Target, a haloacid dehalogenase/epoxide hydrolase from Trichococcus: MKLEAAIFDLDGTLLDSMPIWQGLGENYLLQKKVQPAPGLQDALKTMSLTQAAQHFRAAYGLHETEATILTEIETLISGLYRYEVPLKAGAAEYLQTLQEQNVKMCIATATERHLAESALERLDIRRYFSTVLTSSEVRAGKDNPLIYQRALEHLGAPLTKTVVFEDALHAIETATAAGFRVVGVYDETAAQDRERIEALTEQYIYSFSDWKG

Starting design, a 71-residue minibinder: MEKEKIKFTEKEKKVIREYFDEHIGSLGGFSEEKKEQLYESLLDILAWANDEDNLFYQIYQELKEEAKKLR

Computed backbone of the complex, before any changes:
Amino acid sequence: MKLEAAIFDLDGTLLDSMPIWQGLGENYLLQKKVQPAPGLQDALKTMSLTQAAQHFRAAYGLHETEATILTEIETLISGLYRYEVPLKAGAAEYLQTLQEQNVKMCIATATERHLAESALERLDIRRYFSTVLTSSEVRAGKDNPLIYQRALEHLGAPLTKTVVFEDALHAIETATAAGFRVVGVYDETAAQDRERIEALTEQYIYSFSDWKG
Amino acid sequence: MEKEKIKFTEKEKKVIREYFDEHIGSLGGFSEEKKEQLYESLLDILAWANDEDNLFYQIYQELKEEAKKLR
């Protein structure tokens, strides 16, 4: 059946961005001339950025406000999105193919808007997407299908002719439980979830050139 | 549903540059080219800070108020 719409996740799906987040906390502290404690990376895995800023003030004695720490960290991350983060293999070519087929496309992401817009503009793929929906702005994470439902409503296509592209198991579970067709996109951070992702998705791809939709 | 970027005044850009120099540009190890890249990144962060739910809204509002005090 011909595809009419596609909803794309960003980090780990269109963008090979997961390496950016590795070591971020340690690098930030070293930039502040403070020695990171052993185990910091593991501790940060369970924190939001706001919680990380609170932790840096409390455990490392930084004098800056939480808001300033957040801004420093996000400026460093944003620099990587704006100037460096690459696309996943085959993504640009696939988006062009879908546009030529008149497939309507949008982004549904947990990525903050400034990061998403910066990367999409630099990579010259922003024009493919009629809108960018973020978890922050819809006020629901990807344990809730709301962001995908809002994307579907925006695109105005039937559910049966719409595909969601996602890399993360929890998001794939949410989208499939809500009745969406889902294509899983390989990312190393979800490698341990491969079997479950394969069981839930219509296809599990390692490159967008492998998708036959 | 489509969001738009804030366009900064020249006074706002001056205050944002001073904030950048104090907090990000002072972080060690950056070339001048990298500092300019990071400054553009800070502008992008603040350009999307257009409502109270944005994490950076309060920082931008503080800088905007500082900008109003410039001659």
């Amino acid at each position: 059946m011909k595809l009419e719409a596609a909803i794309f996740d960003l980090d780990g799906t269109l963008l090979d961005s997961m390496p950016i987040w590795q070591g971020l906390g340690e690098n930030y502290l070293l930039q502040k001339k403070v020695q990171p404690a052993p185990g910091l990376q593991d501790a940060l895995k369970t924190m939001s950025l706001t919680q990380a800023a609170q932790h840096f003030r409390a455990a490392y004695g930084l004098h800056e406000t939480e808001a300033t720490i957040l801004t420093e960290i996000e400026t460093l991350i944003s620099g990587l999105y704006r100037y460096e983060v690459p696309l996943k293999a085959g993504a640009a070519e696939y988006l062009q193919t879908l546009q030529e087929q008149n497939v309507k496309m949008c982004i549904a992401t947990a990525t903050e808007r400034h990061l998403a817009e910066s990367a999409l503009e630099r990579l010259d793929i922003r024009r493919y997407f009629s809108t960018v929906l973020t978890s922050s702005e819809v006020r629901a994470g990807k344990d809730n299908p709301l962001i995908y439902q809002r994307a579907l409503e925006h695109l105005g296509a039937p559910l049966t002719k719409t595909v969601v592209f996602e890399d993360a198991l929890h998001a794939i579970e949410t989208a499939t439980a809500a009745g969406f067709r889902v294509v899983g996109v390989y990312d190393e951070t979800a490698a341990q979830d491969r079997e479950r992702i394969e069981a839930l998705t219509e296809q599990y791809i390692y490159s967008f050139s492998d998708w036959k939709g | 549903m489509e969001k738009e970027k804030i366009k900064f005044t020249e006074k706002e850009k001056k205050v944002i540059r001073e904030y950048f120099d104090e907090h990000i540009g002072s972080l060690g190890g950056f070339s001048e080219e990298k500092k300019e890249q990071l400054y553009e990144s800070l502008l992008d962060i603040l350009a999307w800070a257009n409502d109270e739910d944005n994490l950076f809204y309060q920082i931008y509002q503080e800088l905007k108020e500082e900008a109003k005090k410039l001659r």

The site centres on a helical stretch of the target from Ala67 to Glu84, which mixes nonpolar, small polar and charged side chains. The binder meets it with three helices and their connecting loops. Everything said here about binding, structures and outcomes alike, comes from computed predictions rather than measurements.

Each variant makes one edit to the binder and is compared with the template, meaning the best design so far. The starting design is the first template.

## Variant 1: Asp44→Asn

What happens when Asp44, in the binder's second helix, becomes a neutral amide?

Prediction: Asp44→Asn ranks far lower. Aspartate forms a salt bridge with target Arg82 and a hydrogen bond with target Ser118, whereas the variant cannot be placed reliably on the target. Asparagine has nearly the same shape, so the missing charge is the likely cause.

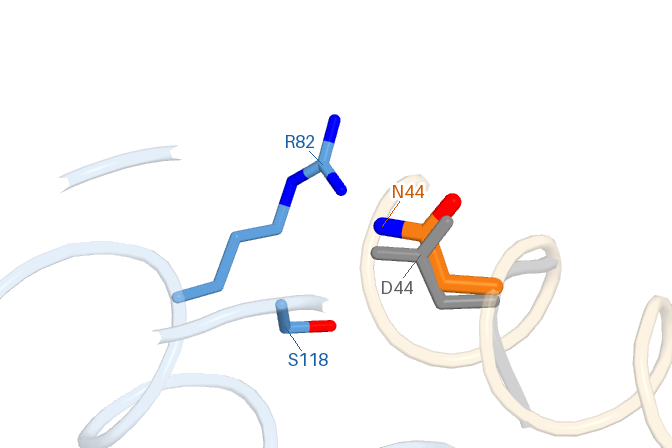
Asp44→Asn overlaid on the earlier design's pose, with the old side chain in gray, the new one in orange, and target Arg82 and Ser118 in blue. In every panel, a dashed line is a polar contact in that particular model; a bond that most other predictions lack is treated as absent in the text.

## Variant 2: Leu27→Val

How does a shorter side chain fare in the loop after the first helix?

Prediction: Leu27→Val is predicted to impair binding. Leucine rests against target Leu76, and with valine the binder's position becomes uncertain. Valine is still hydrophobic but branches closer to the backbone, so it may lack the necessary reach.

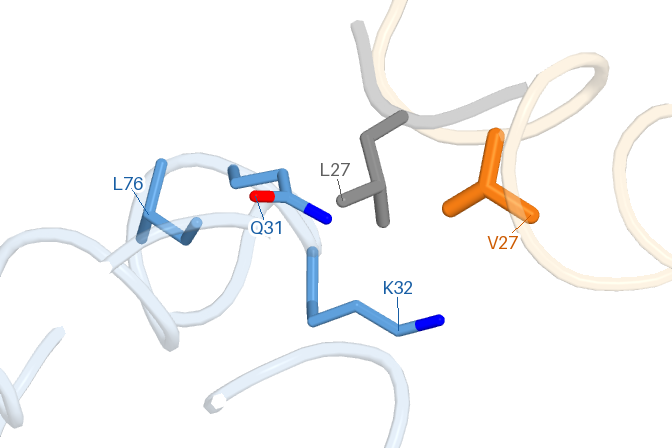
Leu27→Val with target Gln31, Lys32 and Leu76.

## Variant 3: Ile45→Asn

What does a polar residue do at position 45 of the second helix?

Prediction: With Ile45→Asn, predicted binding is greatly reduced. Isoleucine lies against target Glu74, Thr75, Ser78 and His114, while the variant finds no dependable binding arrangement. This particular template appears to rely on that packing.

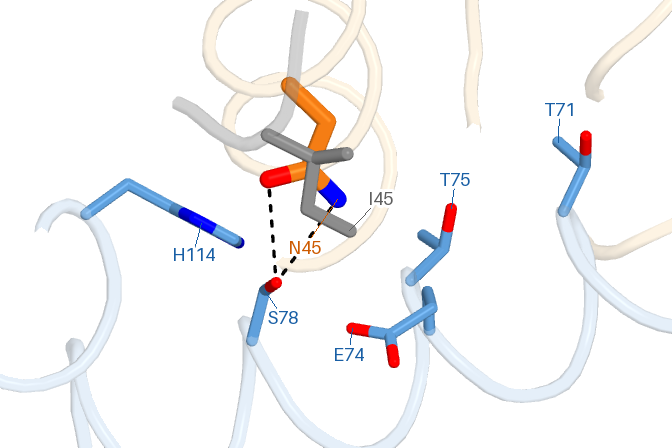
Ile45→Asn among target Thr71, Glu74, Thr75, Ser78 and His114.

## Variant 4: Ile59→Thr

What follows when Ile59, in the third helix, becomes smaller and more polar?

Prediction: Ile59→Thr ranks higher and becomes the template. Isoleucine sits against target Ala67, whereas threonine only grazes target Ala67 and Thr71. Elsewhere, binder Asp44 loses its hydrogen bond to target Ser118, and binder Phe56 loses contact with target His114. These thinner contacts do not explain the gain.

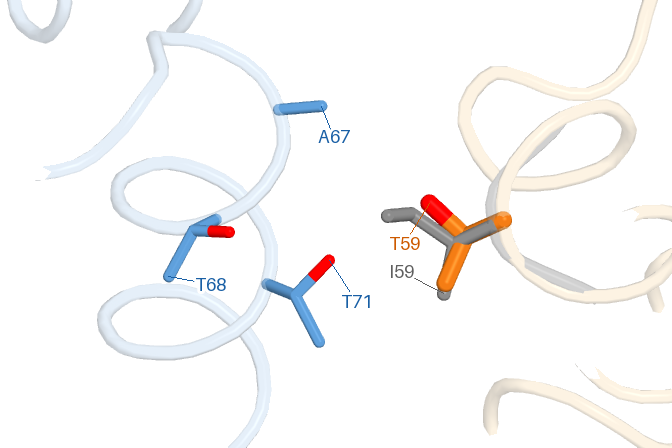
Ile59→Thr beside target Ala67, Thr68 and Thr71.

## Variant 5: Phe56→Tyr

What is the effect of adding a hydroxyl to Phe56, in the loop before the third helix?

Prediction: Phe56→Tyr is predicted to be strongly deleterious. Both rings contact target Leu70, Thr71 and Glu74, and tyrosine adds a hydrogen bond to that glutamate. The contacts alone do not account for the drop, though the hydroxyl may cost more in lost hydration than its new bond repays.

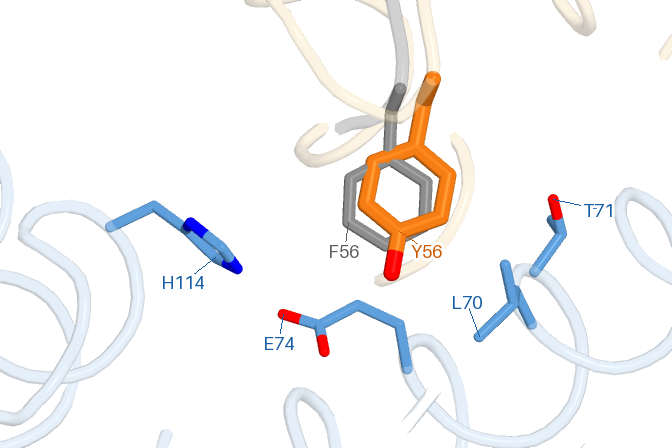
Phe56→Tyr with target Leu70, Thr71, Glu74 and His114.

## Variant 6: Leu55→Pro

How does the same loop respond to a proline?

Prediction: The modelled interface deteriorates sharply with Leu55→Pro. Leucine only brushes target Leu70 and Glu112, and proline makes no consistent contact. Since little packing is lost, the cause may lie in the backbone: proline restricts its angles and could strain the loop that presents binder Phe56.

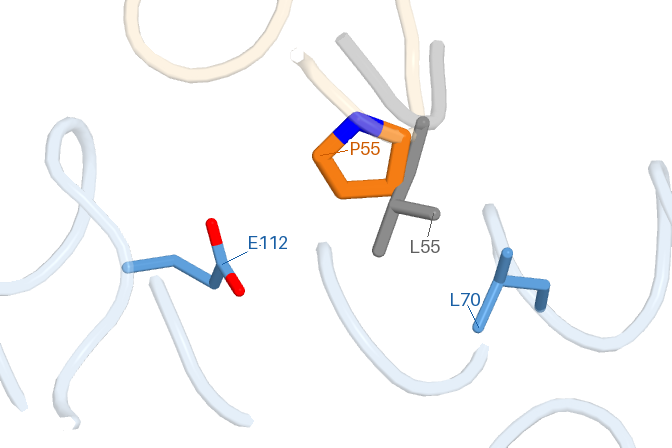
Leu55→Pro with target Leu70 and Glu112.

## Variant 7: Gln37→Arg

What if Gln37, in the second helix, becomes a long, positively charged residue?

Prediction: Gln37→Arg ranks lower. Arginine keeps glutamine's contact with target Tyr83, but the salt bridge between binder Lys34 and target Glu84 disappears. A new positive charge one helical turn from that lysine may disturb it.

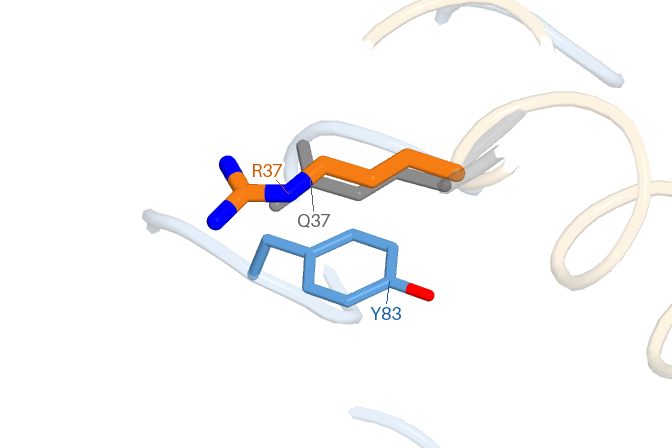
Gln37→Arg next to target Tyr83.

## Variant 8: Gln37→Lys

How does lysine fare at the same position?

Prediction: Gln37→Lys is predicted to impair binding. The contact with target Tyr83 persists, and binder Asp44 even regains its hydrogen bond to target Ser118, so the contacts offer no clear reason. Both positive replacements trail glutamine, which suggests that the charge is unwelcome, perhaps because target Arg82 is nearby.

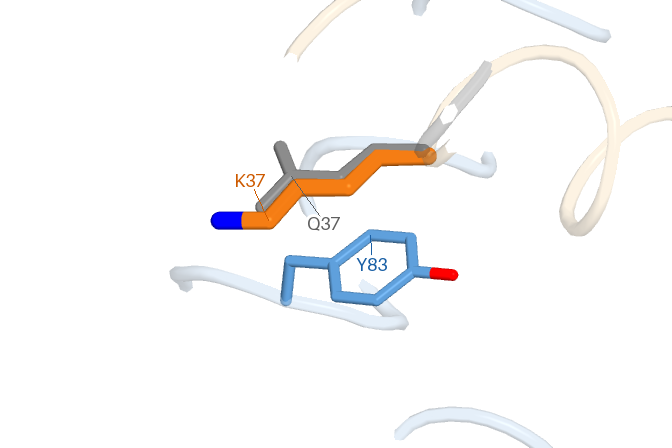
Gln37→Lys next to target Tyr83.

## Variant 9: Ser41→Val

What comes of making Ser41, in the middle of the second helix, nonpolar?

Prediction: Ser41→Val is predicted to be beneficial, and the template now carries Ser41→Val/Ile59→Thr. Serine touches target Ser78 and hydrogen-bonds to the backbone of target Gly79. Valine gives up that bond and fits against target Thr75 and Ser78, where its compact branch plausibly complements the small side chains.

Distant contacts shift too and may contribute. Binder Thr59 gains packing and a hydrogen bond with target Thr71, while binder Glu2 loses its salt bridge to target Arg126 and binder Lys3 leaves target Arg113 and Glu137.

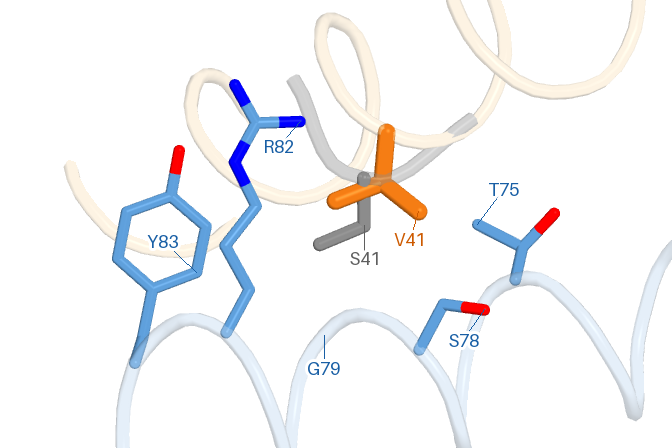
Ser41→Val among target Thr75, Ser78, Gly79, Arg82 and Tyr83.

## Variant 10: Thr59→Trp

What does a large aromatic side chain do at position 59?

Prediction: Thr59→Trp ranks far lower. In this template, threonine hydrogen-bonds to target Thr71 and to the backbone of target Ala67. Tryptophan spreads over target Ala67, Thr68 and Thr71, trading those bonds for one to Thr68. Since threonine also outranks isoleucine, a small polar residue seems to suit this spot better than bulk does.

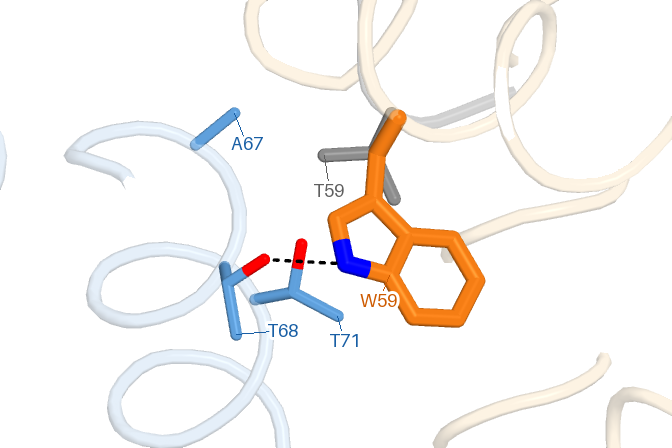
Thr59→Trp beside target Ala67, Thr68 and Thr71.

## Variant 11: Ile45→Asn

How does asparagine at position 45 fare on the current template?

Prediction: Predicted binding is essentially unchanged by Ile45→Asn, and the template keeps isoleucine. Packing against target Glu74 and Thr75 gives way to a hydrogen bond with target Ser78. Binder Leu55 settles onto target Leu70 and Glu74, while binder Phe56 leaves that leucine.

The same edit ranks far lower in variant 3. Binder Val41 and Thr59 may now steady the interface enough to let it adjust, although their separate roles in this tolerance are untested.

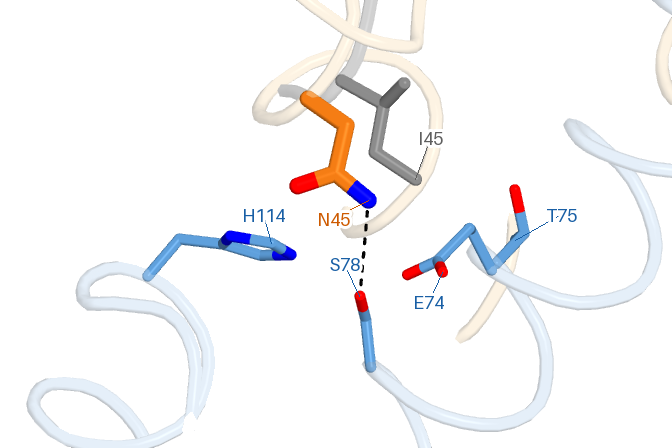
Ile45→Asn with target Glu74, Thr75, Ser78 and His114.

## Variant 12: Leu27→Asp

What happens when loop position 27 takes a negative charge?

Prediction: Leu27→Asp is predicted to impair binding severely. Leucine here spans target Gln31, Lys32 and Leu76. Aspartate touches and hydrogen-bonds to the glutamine but loses the other partners. Together with the valine result, this suggests a need for both length and hydrophobic character.

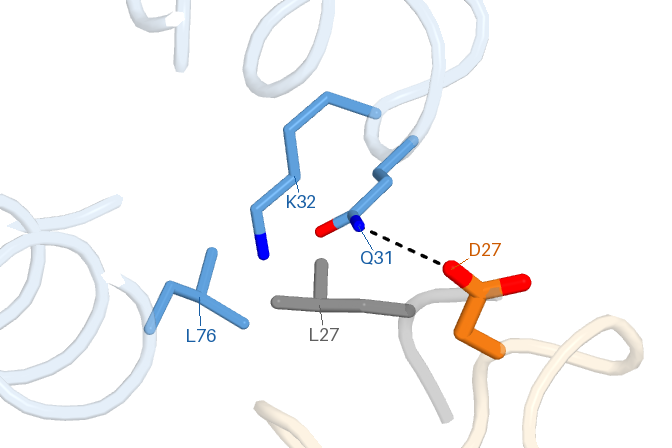
Leu27→Asp with target Gln31, Lys32 and Leu76.

## Variant 13: Tyr19→Asn

What if a small amide replaces the ring of Tyr19, in the first helix?

Prediction: With Tyr19→Asn, the modelled interface deteriorates greatly. Tyrosine leans on target Thr71, whereas asparagine, probably too short, has no lasting target contact. Binder Leu27 also loses target Lys32, and a new contact between binder Leu55 and target Leu70 does not make up the difference.

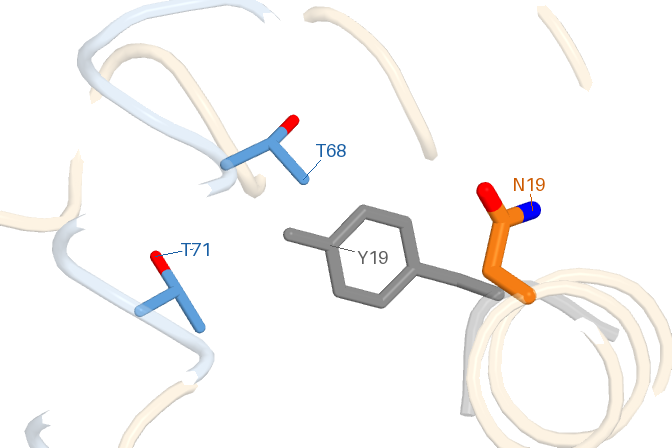
Tyr19→Asn with target Thr68 and Thr71.

## Variant 14: Lys34→Gly

What is the effect of removing the side chain of Lys34, early in the second helix?

Prediction: Lys34→Gly ranks lower. The salt bridge to target Glu84 is gone, glycine makes no stable contact in its place, and binder Leu27 parts from target Lys32. Both the lost charge pair and glycine's tendency to loosen helices could contribute.

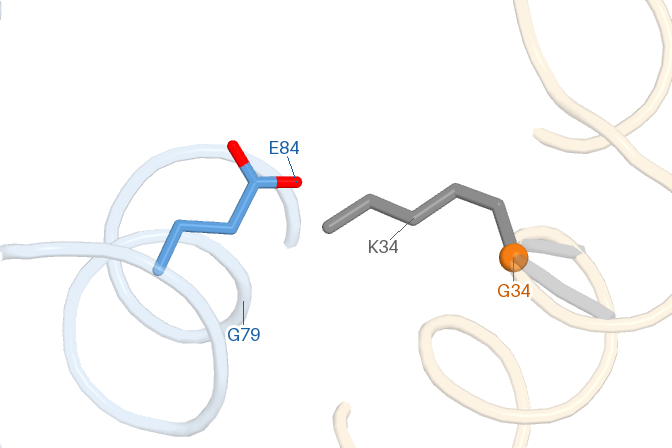
Lys34→Gly with target Gly79 and Glu84.

## Variant 15: Val41→Lys

How does position 41 respond to a long, charged side chain?

Prediction: Val41→Lys is predicted to be highly deleterious. Valine nestles against target Thr75 and Ser78, but with lysine no trustworthy model of the complex emerges. Lysine is probably too long for the space, and it would bring a positive charge near target Arg82.

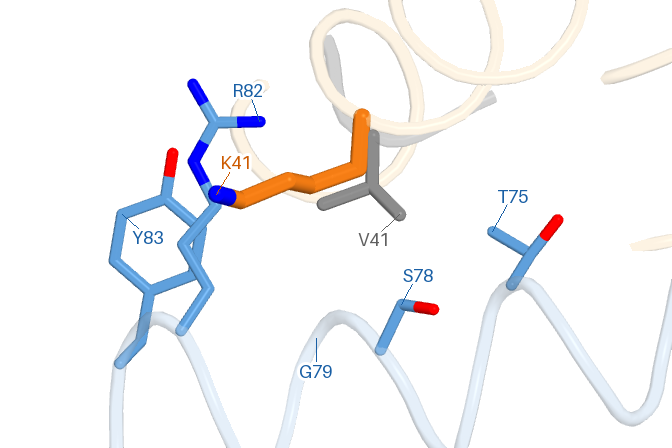
Val41→Lys overlaid on the earlier design's pose, with target Thr75, Ser78, Gly79, Arg82 and Tyr83.

## Variant 16: Val41→His

What does a ring that can form hydrogen bonds do at position 41?

Prediction: Val41→His ranks far below the template. Histidine keeps valine's partners and also reaches target Gly79, Arg82 and Tyr83, hydrogen-bonding to the target's Ser78, Arg82 and Gly79 backbone. However, binder Leu38, Ile45 and Phe56 lose contact with target Leu76, Glu74 and Leu70, respectively. The larger ring seems to gain its local contacts at the expense of the wider fit.

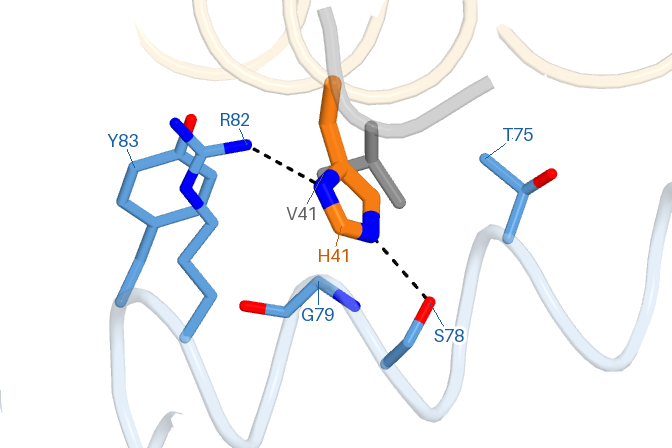
Val41→His among target Thr75, Ser78, Gly79, Arg82 and Tyr83.

## Variant 17: Leu38→Ser

What follows when Leu38, in the second helix, becomes small and polar?

Prediction: Predicted binding is much reduced by Leu38→Ser. Leucine covers target Thr75 and Leu76, while serine scarcely reaches the threonine. Binder Leu27 also loses its contact with target Lys32. The edit probably leaves a gap in the hydrophobic cluster around target Leu76.

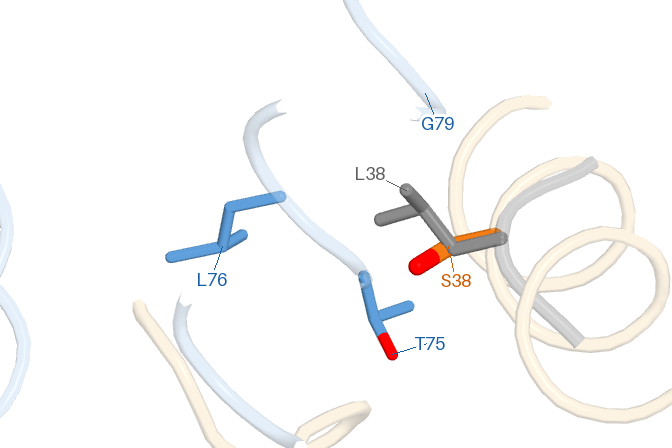
Leu38→Ser with target Thr75, Leu76 and Gly79.

## Variant 18: Tyr19→Leu

How does an aliphatic side chain compare with the ring at position 19?

Prediction: Tyr19→Leu ranks far lower. Tyrosine's contact with target Thr71 is lost and leucine finds no regular partner, although binder Leu55 gains contact with target Leu70. Neither the polar nor the nonpolar replacement substitutes for tyrosine, which points to the ring's reach or shape.

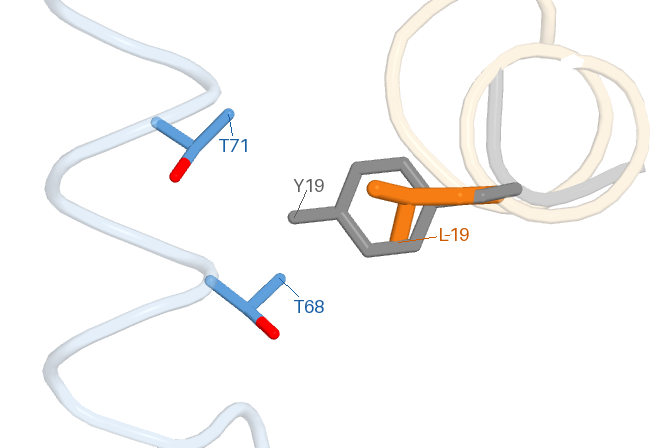
Tyr19→Leu with target Thr68 and Thr71.

## The resulting design

The best design overall carries Ser41→Val/Ile59→Thr. It ranks far higher than the starting design, and its interface is predicted with confidence.

Its sequence: MEKEKIKFTEKEKKVIREYFDEHIGSLGGFSEEKKEQLYEVLLDILAWANDEDNLFYQTYQELKEEAKKLR

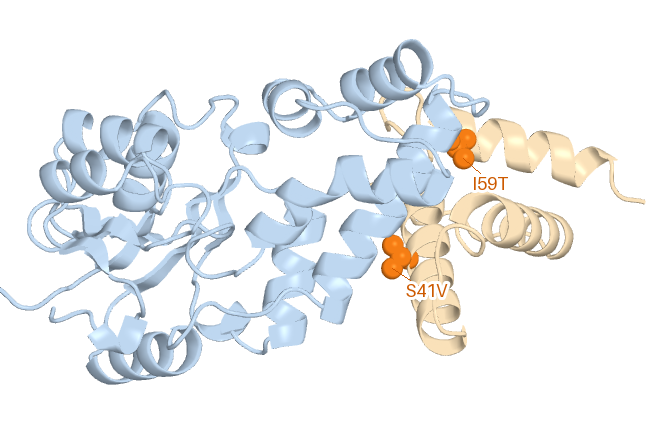
The whole final complex, with the target in pale blue, the binder in pale orange, and the side chains from Ser41→Val/Ile59→Thr as orange spheres.

## What this target wants from a binder

The predictions favor hydrophobic packing around target Thr75 and Leu76, with leucines at binder positions 27 and 38 and a compact valine at 41. Binder Ile24 and Phe30 join this patch, though no variant tests them. Around target Thr71, they favor the aromatic rings of binder Tyr19 and Phe56 and a small, hydrogen-bonding threonine at 59.

At the other end of the site, the preferred design pairs binder Asp44 with target Arg82 and binder Lys34 with target Glu84, and sets the binder's neutral Gln37 against target Tyr83. Binder position 45 depends on context: isoleucine serves in both templates tested, asparagine only in the later one.

The predictions disfavor bulky side chains at binder positions 41 and 59, positive charge at 37, and loss of the charged side chains at 34 and 44. They also disfavor smaller residues at 19, 27 and 38, proline at 55, and a ring hydroxyl at 56. Here an added hydrogen bond is a poor guide to predicted binding, especially when it comes at the cost of existing packing.